# A nanobody against a Frankiaceae NUDIX hydrolase

This site on a NUDIX hydrolase from Frankiaceae posed a problem of mixed chemistry. Much of it lay in loops, with arginines and histidines interspersed among carboxylates and a short nonpolar stretch alongside. A binder had to cover the nonpolar surface while compensating any charged groups it shielded from water.

Target sequence: MAVTNNAVIGVALGYIEANPDETDLLRSLIVLALHGPPVVTRSTTPAHVTCSAVLVSPDWRVLQTRRRPARNWRLPGGHIDPEDQSLLGAALRHLATEADIEANGLIPASVLPVDVTAHPIDAVPALSEPEHVHYEATFLLHVDDRTLPEPSGRGISRRWVNLADVRGKLGDKLRLASNRAEV

Starting nanobody: QVQLQESGGGSVQPGGSLTLSCAASGYTDIIDDNGWFRQAPGKENEGVAAIYKEGGSTTYADSVKGRFTISRDNAKDTVYLRMNSLKPEDTAIYYCASVFYLDRGTIFTEYWGQGTQVTVSS

Predicted complex (target, then binder):
């Protein structure tokens, strides 16, 4: 069961309800999904959907990963596969493959993304890929206190960073989420 | 550093088949995605096929859909292009390429092979 354009529209509309100031950002994606090819297919132009996972600890540290020889730390994430049943499911798959963290013991904050961003992507001549845009849907996940990430023995580098060090719109969204979760 | 070497080119009659190979050597663990290109005499380079490491999905140029199949054998660090139902229009130098992403699709390095000739003639 692949992620359909109707499912993407549903996620986009739900995100807009929670984030009405971002309606213009999502409108272009919705129009594409209504009239165009499958928007989760990697070859779809002028844009397609990707996902990422923000895993937070109980004290709101954020998980990042790095694959050698890459120098930058990043969130687990990537393209949507034909086998994925939801955008959230795709984000969980990327957590498993890129961070060696299994979905059991993780608690999604919502079935809707905490953040959506559009990224311009340069052409990749070696793949005959033109310039396009990724609409990246980021999903917030909480790790259970009983289930803490272990260091990977498979060459995956993982680190936890303070929420205060997460910059930009995502950082703002996470800080807002952390305030609402106060107990 | 990655080096790519194509092989399997040659001459074939229309309707025939060939399988091209692209063997990778060096630091091949960094290869994320692979593609095949071709350049016919007097024409621009044409992307033929691509295969993505994640999920194993593939794309094809319209001119080769249904006739060509790209595949990858990770144990051998080799990418294949099986070409069936060959036509004179498929005559070209075929190049393989690989991509390594330094950052989520925005910064990358490309590696290219030297090319192998495919000739389809009656």
């Amino acid at each position: 069961m692949a992620v359909t354009n109707n499912a993407v529209i549903g996620v986009a509309l739900g995100y807009i309800e929670a984030n009405p100031d971002e309606t213009d950002l999502l409108r272009s994606l919705i129009v594409l999904a209504l009239h165009g090819p499958p928007v989760v297919t990697r070859s779809t132009t002028p844009a397609h959907v990707t996902c990422s996972a923000v895993l937070v600890s109980p004290d709101w540290r954020v998980l990042q990963t790095r694959r050698r020889p890459a120098r930058n730390w990043r969130l687990p994430g990537g393209h949507i596969d034909p086998e994925d049943q939801s955008l959230l499911g795709a984000a969980l798959r990327h957590l498993a493959t890129e961070a060696d963290i299994e979905a059991n013991g993780l608690i999604p904050a919502s079935v809707l993304p905490v953040d959506v961003t559009a990224h311009p992507i340069d052409a990749v001549p070696a793949l005959s890929e033109p310039e396009h845009v990724h609409y990246e849907a980021t999903f917030l996940l909480h790790v259970d206190d009983r289930t803490l990430p272990e260091p990977s023995g498979r060459g995956i580098s993982r680190r936890w960073v303070n929420l205060a060090d997460v910059r930009g719109k995502l950082g703002d969204k996470l800080r807002l989420a952390s305030n609402r979760a106060e107990v | 550093q990655v080096q790519l070497q194509e092989s399997g080119g040659g001459s074939v009659q229309p309707g025939g088949s060939l399988t091209l190979s692209c063997a990778a050597s060096g630091y091949t663990d960094i290869i994320d995605d692979n593609g095949w290109f071709r350049q016919a005499p007097g024409k621009e380079n044409e992307g033929v096929a691509a295969i993505y490491k994640e999920g194993g999905s593939t794309t094809y140029a319209d001119s080769v859909k249904g006739r060509f199949t790209i595949s990858r054998d990770n144990a051998k660090d080799t990418v294949y292009l099986r070409m069936n139902s060959l036509k004179p229009e498929d005559t070209a130098i075929y190049y393989c390429a690989s991509v390594f992403y330094l950052d989520r699709g925005t910064i990358f390095t490309e590696y290219w092979g030297q090319g192998t000739q495919v000739t389809v003639s009656s």

All structures, and all verdicts on whether binding rose, fell or held steady, were computed rather than measured. Residues are numbered sequentially along each chain, not by an antibody scheme, and every swap was in the binder.

In the starting model, binder D32 and D33 in CDR1 formed salt bridges with target R67 and R42, respectively. The target loop from V124 to S128 rested against binder F37, A50, A97, V99, F108 and W112, among others. Binder E54 in CDR2 paired with target R93, and binder R104 in CDR3 with target E136.

(1) The first mutant was S57R+F108H. S57 in CDR2 had no lasting contact with the target, while F108 in CDR3 lay against target V124 and P125. The pair was disfavored by the calculation, and the starting design was kept. R57 formed a salt bridge with target D81, hydrogen-bonded to the I80 backbone and met P82, whereas H108 retained only target V124. The contacts showed both gains and losses and did not explain the result.

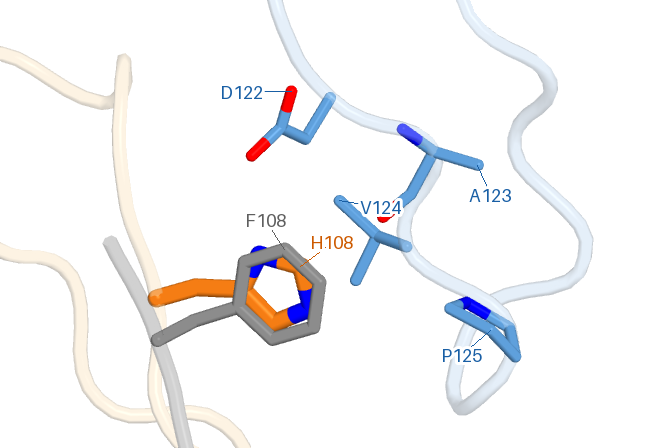
Binder swap F108H beside target D122, A123, V124 and P125, with the old side chain gray, the new one orange and target residues blue. In every panel, a dashed line is a polar contact in that particular model; the discussion ignores those that don't recur across predictions.

(2) In G35R+Y52V, the old glycine in CDR1 had grazed target A126 and L127. The tyrosine in CDR2 had covered target R42 and L127 and hydrogen-bonded to E129. The predicted effect was strongly negative. The mutant could not be placed reliably on the target. Arginine may have crowded the nonpolar loop, or valine may have been too short to stand in for the ring.

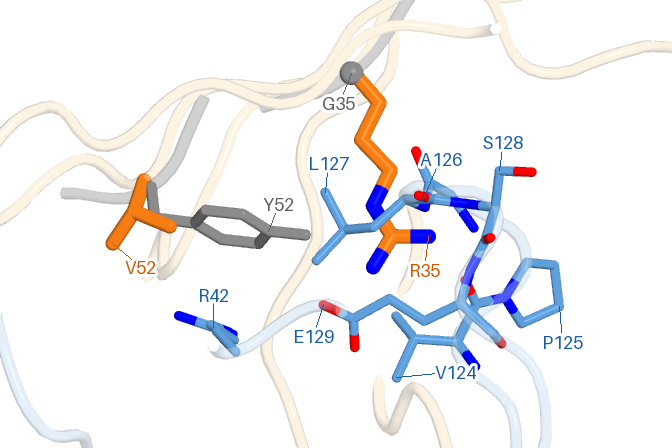
G35R+Y52V laid onto the earlier design's pose, near target R42 and V124 through E129.

(3) G105Y+F108H changed a CDR3 glycine that only brushed target I121, along with the phenylalanine on target V124 and P125. The mutant was predicted to boost binding and became the best design so far. Y105 settled against target H79 and H134, H108 kept target V124, and binder E54 gained a hydrogen bond to target H94. The tyrosine plausibly covered histidine surface that glycine could not reach, although neither swap was tested alone.

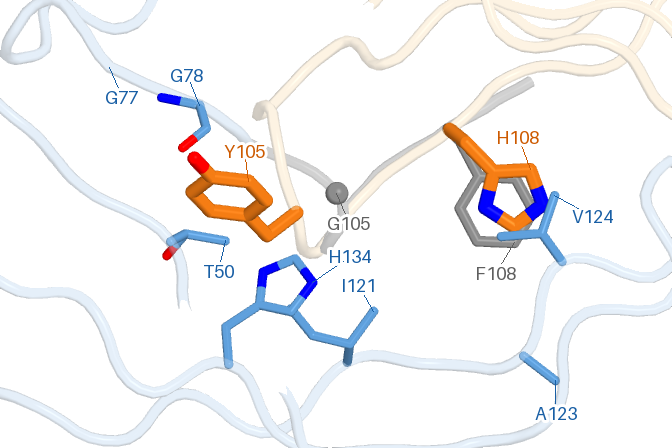
G105Y+F108H among target residues including I121, V124 and H134.

(4) A97K+Y105Q replaced the CDR3 alanine that sat against target A126 and the tyrosine on target H79 and H134. It was predicted to be severely deleterious. No dependable binding arrangement emerged. A long, charged lysine probably fitted poorly where a methyl group had met the loop, and losing the aromatic ring may have added to the cost.

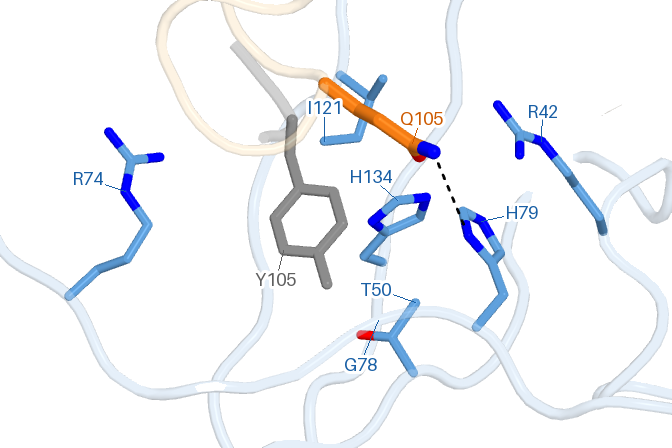
Y105Q with target residues including H79, I121 and H134.

(5) Both swaps in Y52D+E54H lay in CDR2. Y52 had contacted target R42, L127 and E129, while E54 had rested on target G78, H79 and H94, hydrogen-bonding to H94 and the H79 backbone. The calculation disfavored this mutant. D52 lost the tyrosine's contacts and lay near the like charge of target D81, and H54 found no steady partner. These changes apparently outweighed new packing of binder F100 on target A70 and binder Y105 on target G78.

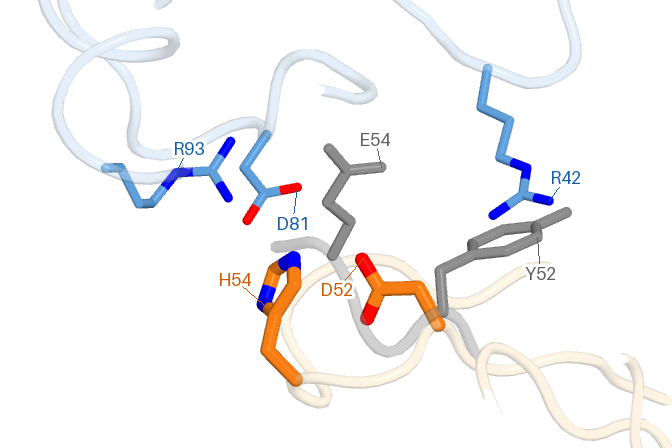
Y52D+E54H near target R42, D81 and R93, with the old binder laid onto the new pose.

(6) D33N+Y101W altered partners of target R42. D33 had formed a salt bridge with it while touching target L127, and Y101 in CDR3 had hydrogen-bonded to it. Binding was predicted to diminish sharply. The modelled complex was too uncertain to show new contacts. Asparagine lacks aspartate's charge and tryptophan lacks tyrosine's hydroxyl, so either swap could have left the arginine poorly satisfied.

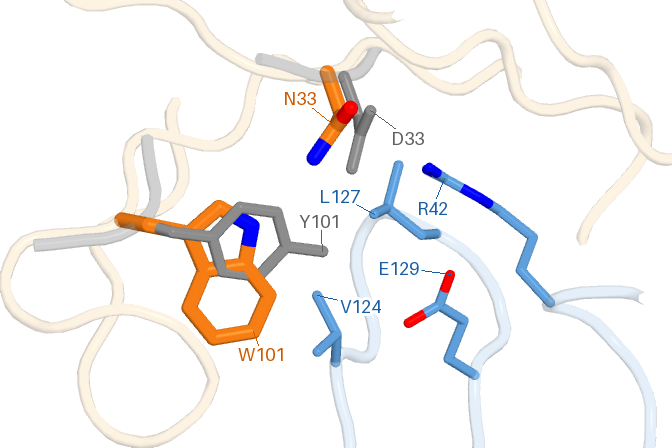
D33N+Y101W beside target R42, V124, L127 and E129.

(7) Y52W+R104G+T106R spanned CDR2 and CDR3. Y52 had covered target R42 and L127, and T106 had skimmed target D122. R104 had by now paired with target E98 and hydrogen-bonded to the G77 backbone, while lying against the positively charged target R74. The predicted effect was positive, and all three swaps were carried forward. W52 rested on target R42, G104 scarcely reached target R74, and R106 lay along target H119. Relief of repulsion between arginines may have helped, but it could not be separated from the new packing.

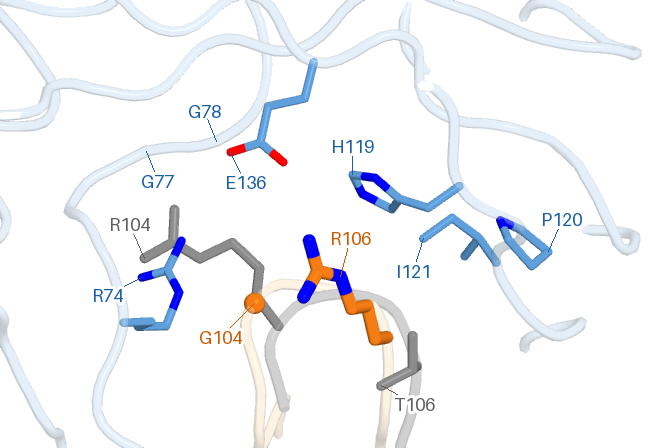
R104G+T106R with target residues including R74, G77, H119 and E136.

(8) In W52Y+G104S+H108Y, the outgoing tryptophan had leaned on target R42, the glycine had just reached target R74, and the histidine had met target V124. The combination was predicted to be deleterious. Y52 and Y108 preserved that packing and added hydrogen bonds to target E129 and the A123 backbone, respectively, while S104 remained peripheral. The contacts did not account for the decline, though in general a new hydrogen bond may only replace one made with water.

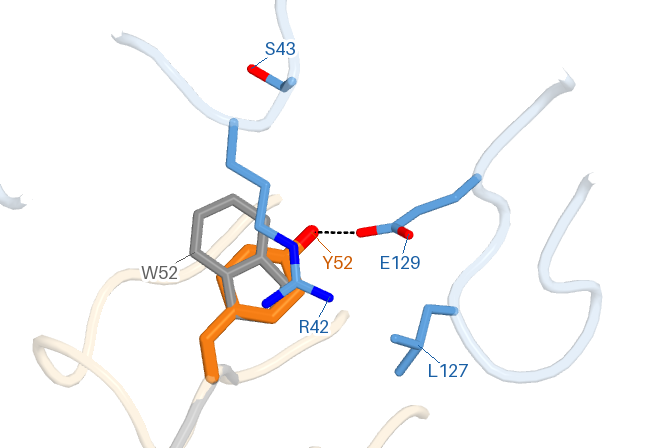
W52Y beside target R42, S43, L127 and E129.

(9) Y27D+A97S+G104N changed a CDR1 tyrosine with no steady partner, the alanine on target A126 and the glycine near target R74. It was predicted to be neutral, and the best design so far stood. S97 stayed against target A126 and hydrogen-bonded to its backbone, and binder F37 gained contact with target L127. D27 only brushed target R68, as N104 did target R74, I121, H134 and E136. Serine was presumably small enough to take alanine's place.

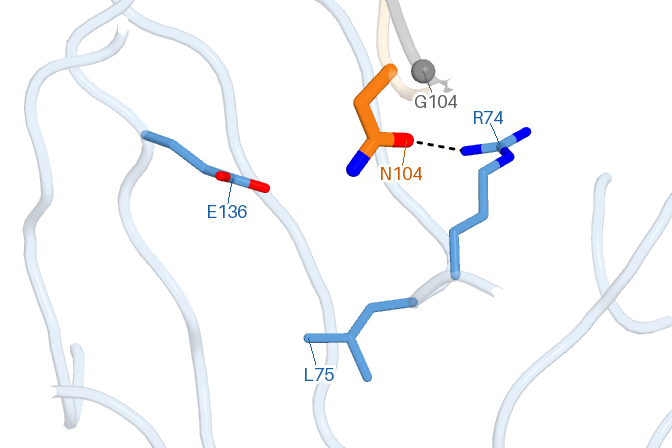
G104N near target R74, L75 and E136.

(10) D32N+H108V exchanged the aspartate paired with target R67 and the histidine on target V124. This mutant was heavily disfavored by the calculation. V108 still met target V124, but N32 had no stable contact, and binder F100 lost its hold on target R67 and P69. Removing the salt bridge probably loosened the neighboring packing, although the valine could also have contributed.

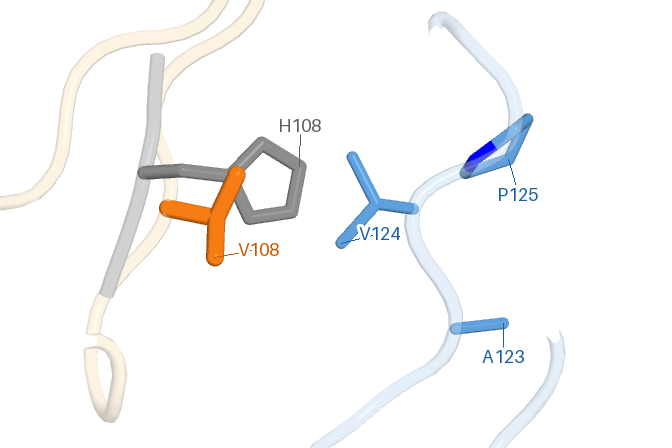
H108V beside target A123, V124 and P125.

(11) Before E54Y+A97E+D103N, E54 had paired with target R93 and hydrogen-bonded to H94. A97 had touched target A126, and D103 in CDR3 had rested on target N72. A large negative effect was predicted, and the binder's placement became unreliable. As with lysine, a bulky charge at position 97 may have been hard to bury, but the loss of E54's salt bridge was another possible cause.

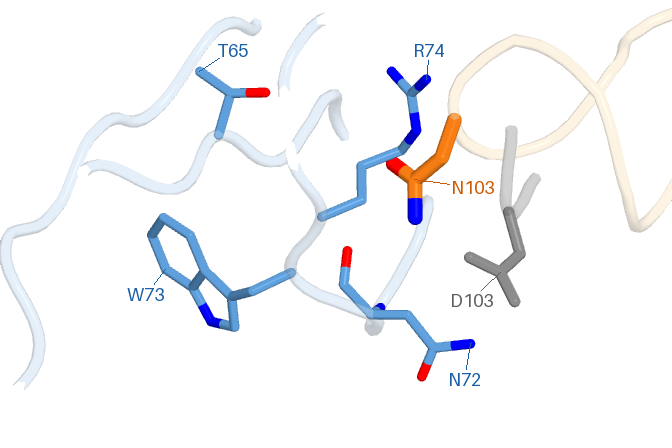
D103N laid onto the earlier design's pose, near target T65, N72, W73 and R74.

(12) S57R+L102E replaced a serine in glancing contact with target P82 and a CDR3 leucine against target A70. The pair was predicted to be beneficial and entered the best design so far. R57 only grazed target T41, and E102 remained on target A70. The backbone of binder Y101 gained a hydrogen bond to target R67, while binder F37 lost target S128. Glutamate may have suited this arginine-rich stretch of the target better than leucine, but neither new side chain formed a salt bridge and the cause remained uncertain.

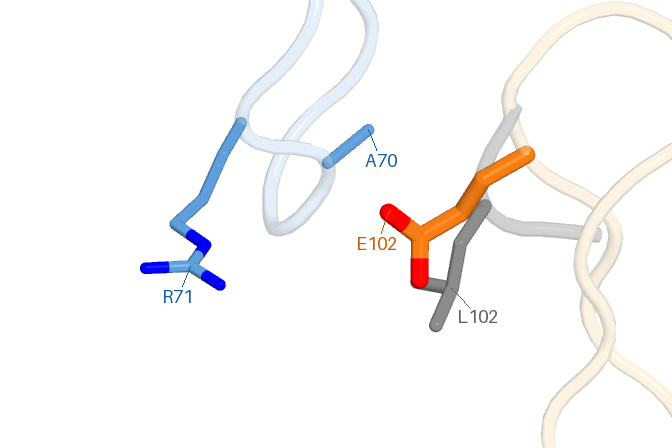
L102E next to target A70 and R71.

(13) In G104Y+R106F, the glycine had lightly touched target R74, I121 and H134. The arginine had lain along target H119, hydrogen-bonded to it and formed a salt bridge with target E136. The swaps were predicted to diminish binding. Y104 reached target T50, R74, G77, G78 and E136, with hydrogen bonds to T50 and the C51 backbone. F106 covered target H119 and I121 but made no polar bonds. The added packing may not have repaid the cost of covering E136 while removing its countercharge.

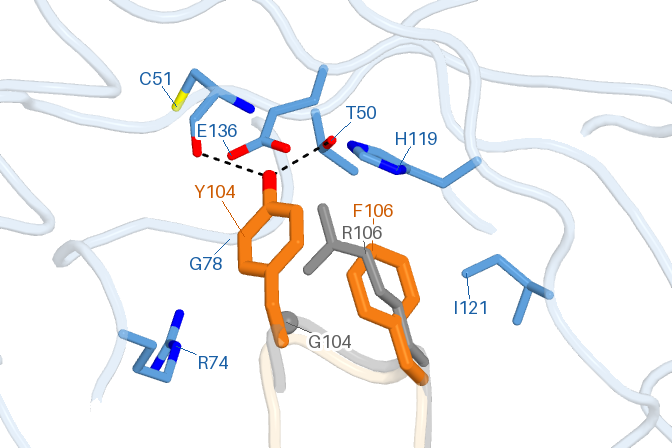
G104Y+R106F among target residues including T50, R74, H119 and E136.

(14) V99F+Y101E changed the CDR3 valine against target V124 and L127, and the tyrosine hydrogen-bonded to target R42 and, through its own backbone, target R67. The calculation strongly disfavored the mutant. F99 added contact with target A126, but E101 merely skimmed target R74. Binder F37, A50 and W52 lost their respective contacts with target P125, L127 and E129. The larger ring may have displaced that loop, compounding the loss of the tyrosine's hydrogen bonds.

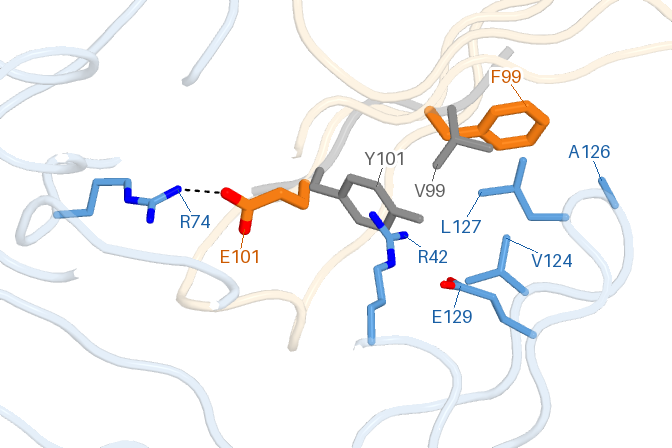
V99F+Y101E with target R42, R74, V124, A126, L127 and E129.

(15) E102R+G104L replaced the glutamate on target A70 and the glycine bordering target R74, I121 and H134. Its predicted effect was negative. L104 pressed against target R74 and G77, whereas R102 hardly reached target A70 and N72. Binder F100 lost target R67 and P69, and binder W52 lost its hydrogen bond to target E129. Positive charge beside the target's arginines, or added bulk at position 104, may have shifted the interface.

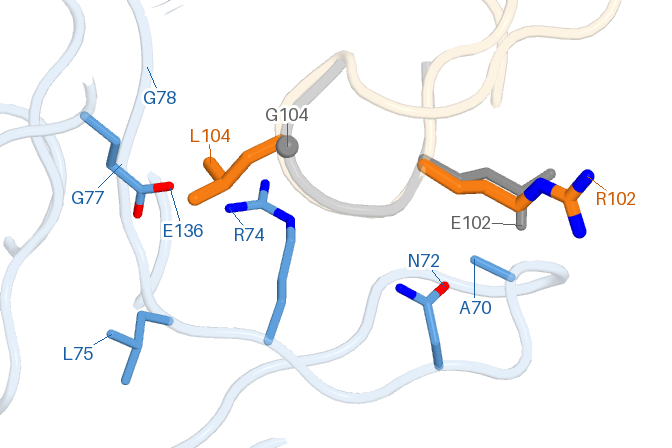
E102R+G104L near target residues including A70, N72, R74 and G77.

(16) Y27W+D33I lay within CDR1. Y27 had by this stage come to rest on target R68 and hydrogen-bond to it, and D33 still engaged target R42 and L127. The mutant was predicted to be highly deleterious and gave no trustworthy model of the complex. As in mutant 6, losing the carboxylate facing R42 was a likely cause, though each time a second swap was present.

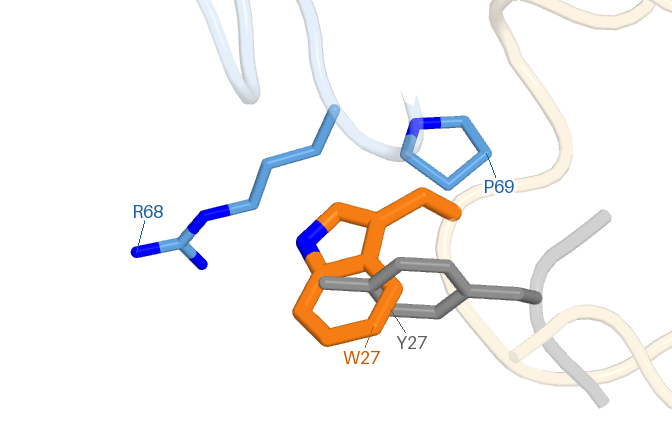
Y27W beside target R68 and P69.

The best design overall was mutant 12, which carried Y52W+S57R+L102E+R104G+G105Y+T106R+F108H relative to the start. The calculation strongly favored it over the starting nanobody, and its interface was modelled with confidence.

Final sequence: QVQLQESGGGSVQPGGSLTLSCAASGYTDIIDDNGWFRQAPGKENEGVAAIWKEGGRTTYADSVKGRFTISRDNAKDTVYLRMNSLKPEDTAIYYCASVFYEDGYRIHTEYWGQGTQVTVSS

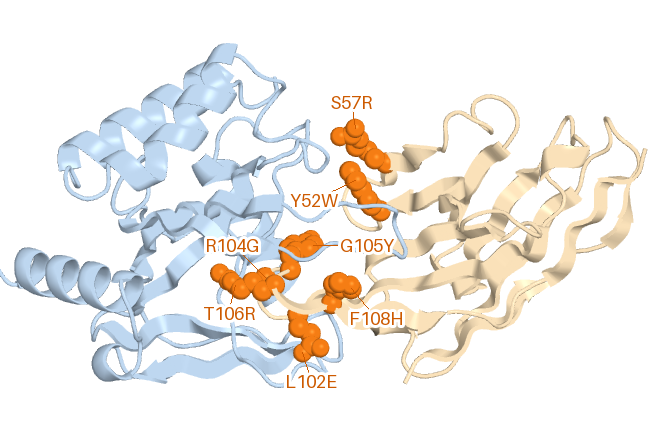
The whole final complex, with the target pale blue, the binder pale orange and side chains that differ from the start as orange spheres.

Because swaps always came in groups, the lessons for single positions were inferences. The predictions favored carboxylates at binder positions 32 and 33, facing target R67 and R42, with binder Y101 also bonding to R42. Every mutant that altered one of these three was predicted to bind far less well. Glutamate at 54, facing target R93 and H94, also appeared worth keeping. Aromatic rings were favored at 52, over target R42, and at 105, against target H79 and H134. Arginine at 106 complemented target H119 and E136. Binder R57, E102 and H108 accompanied predicted gains, but their roles were unclear.

Around target V124 to L127, the predictions favored retaining compact binder residues at 35, 97 and 99, alongside framework F37 and W112. Position 104 needed no side chain, although asparagine was tolerated. The changes to avoid were neutralizing the CDR1 aspartates, removing the rings at 52 or 105, forcing bulk or charge against the nonpolar loop, and giving up the salt bridge at 106 for more packing.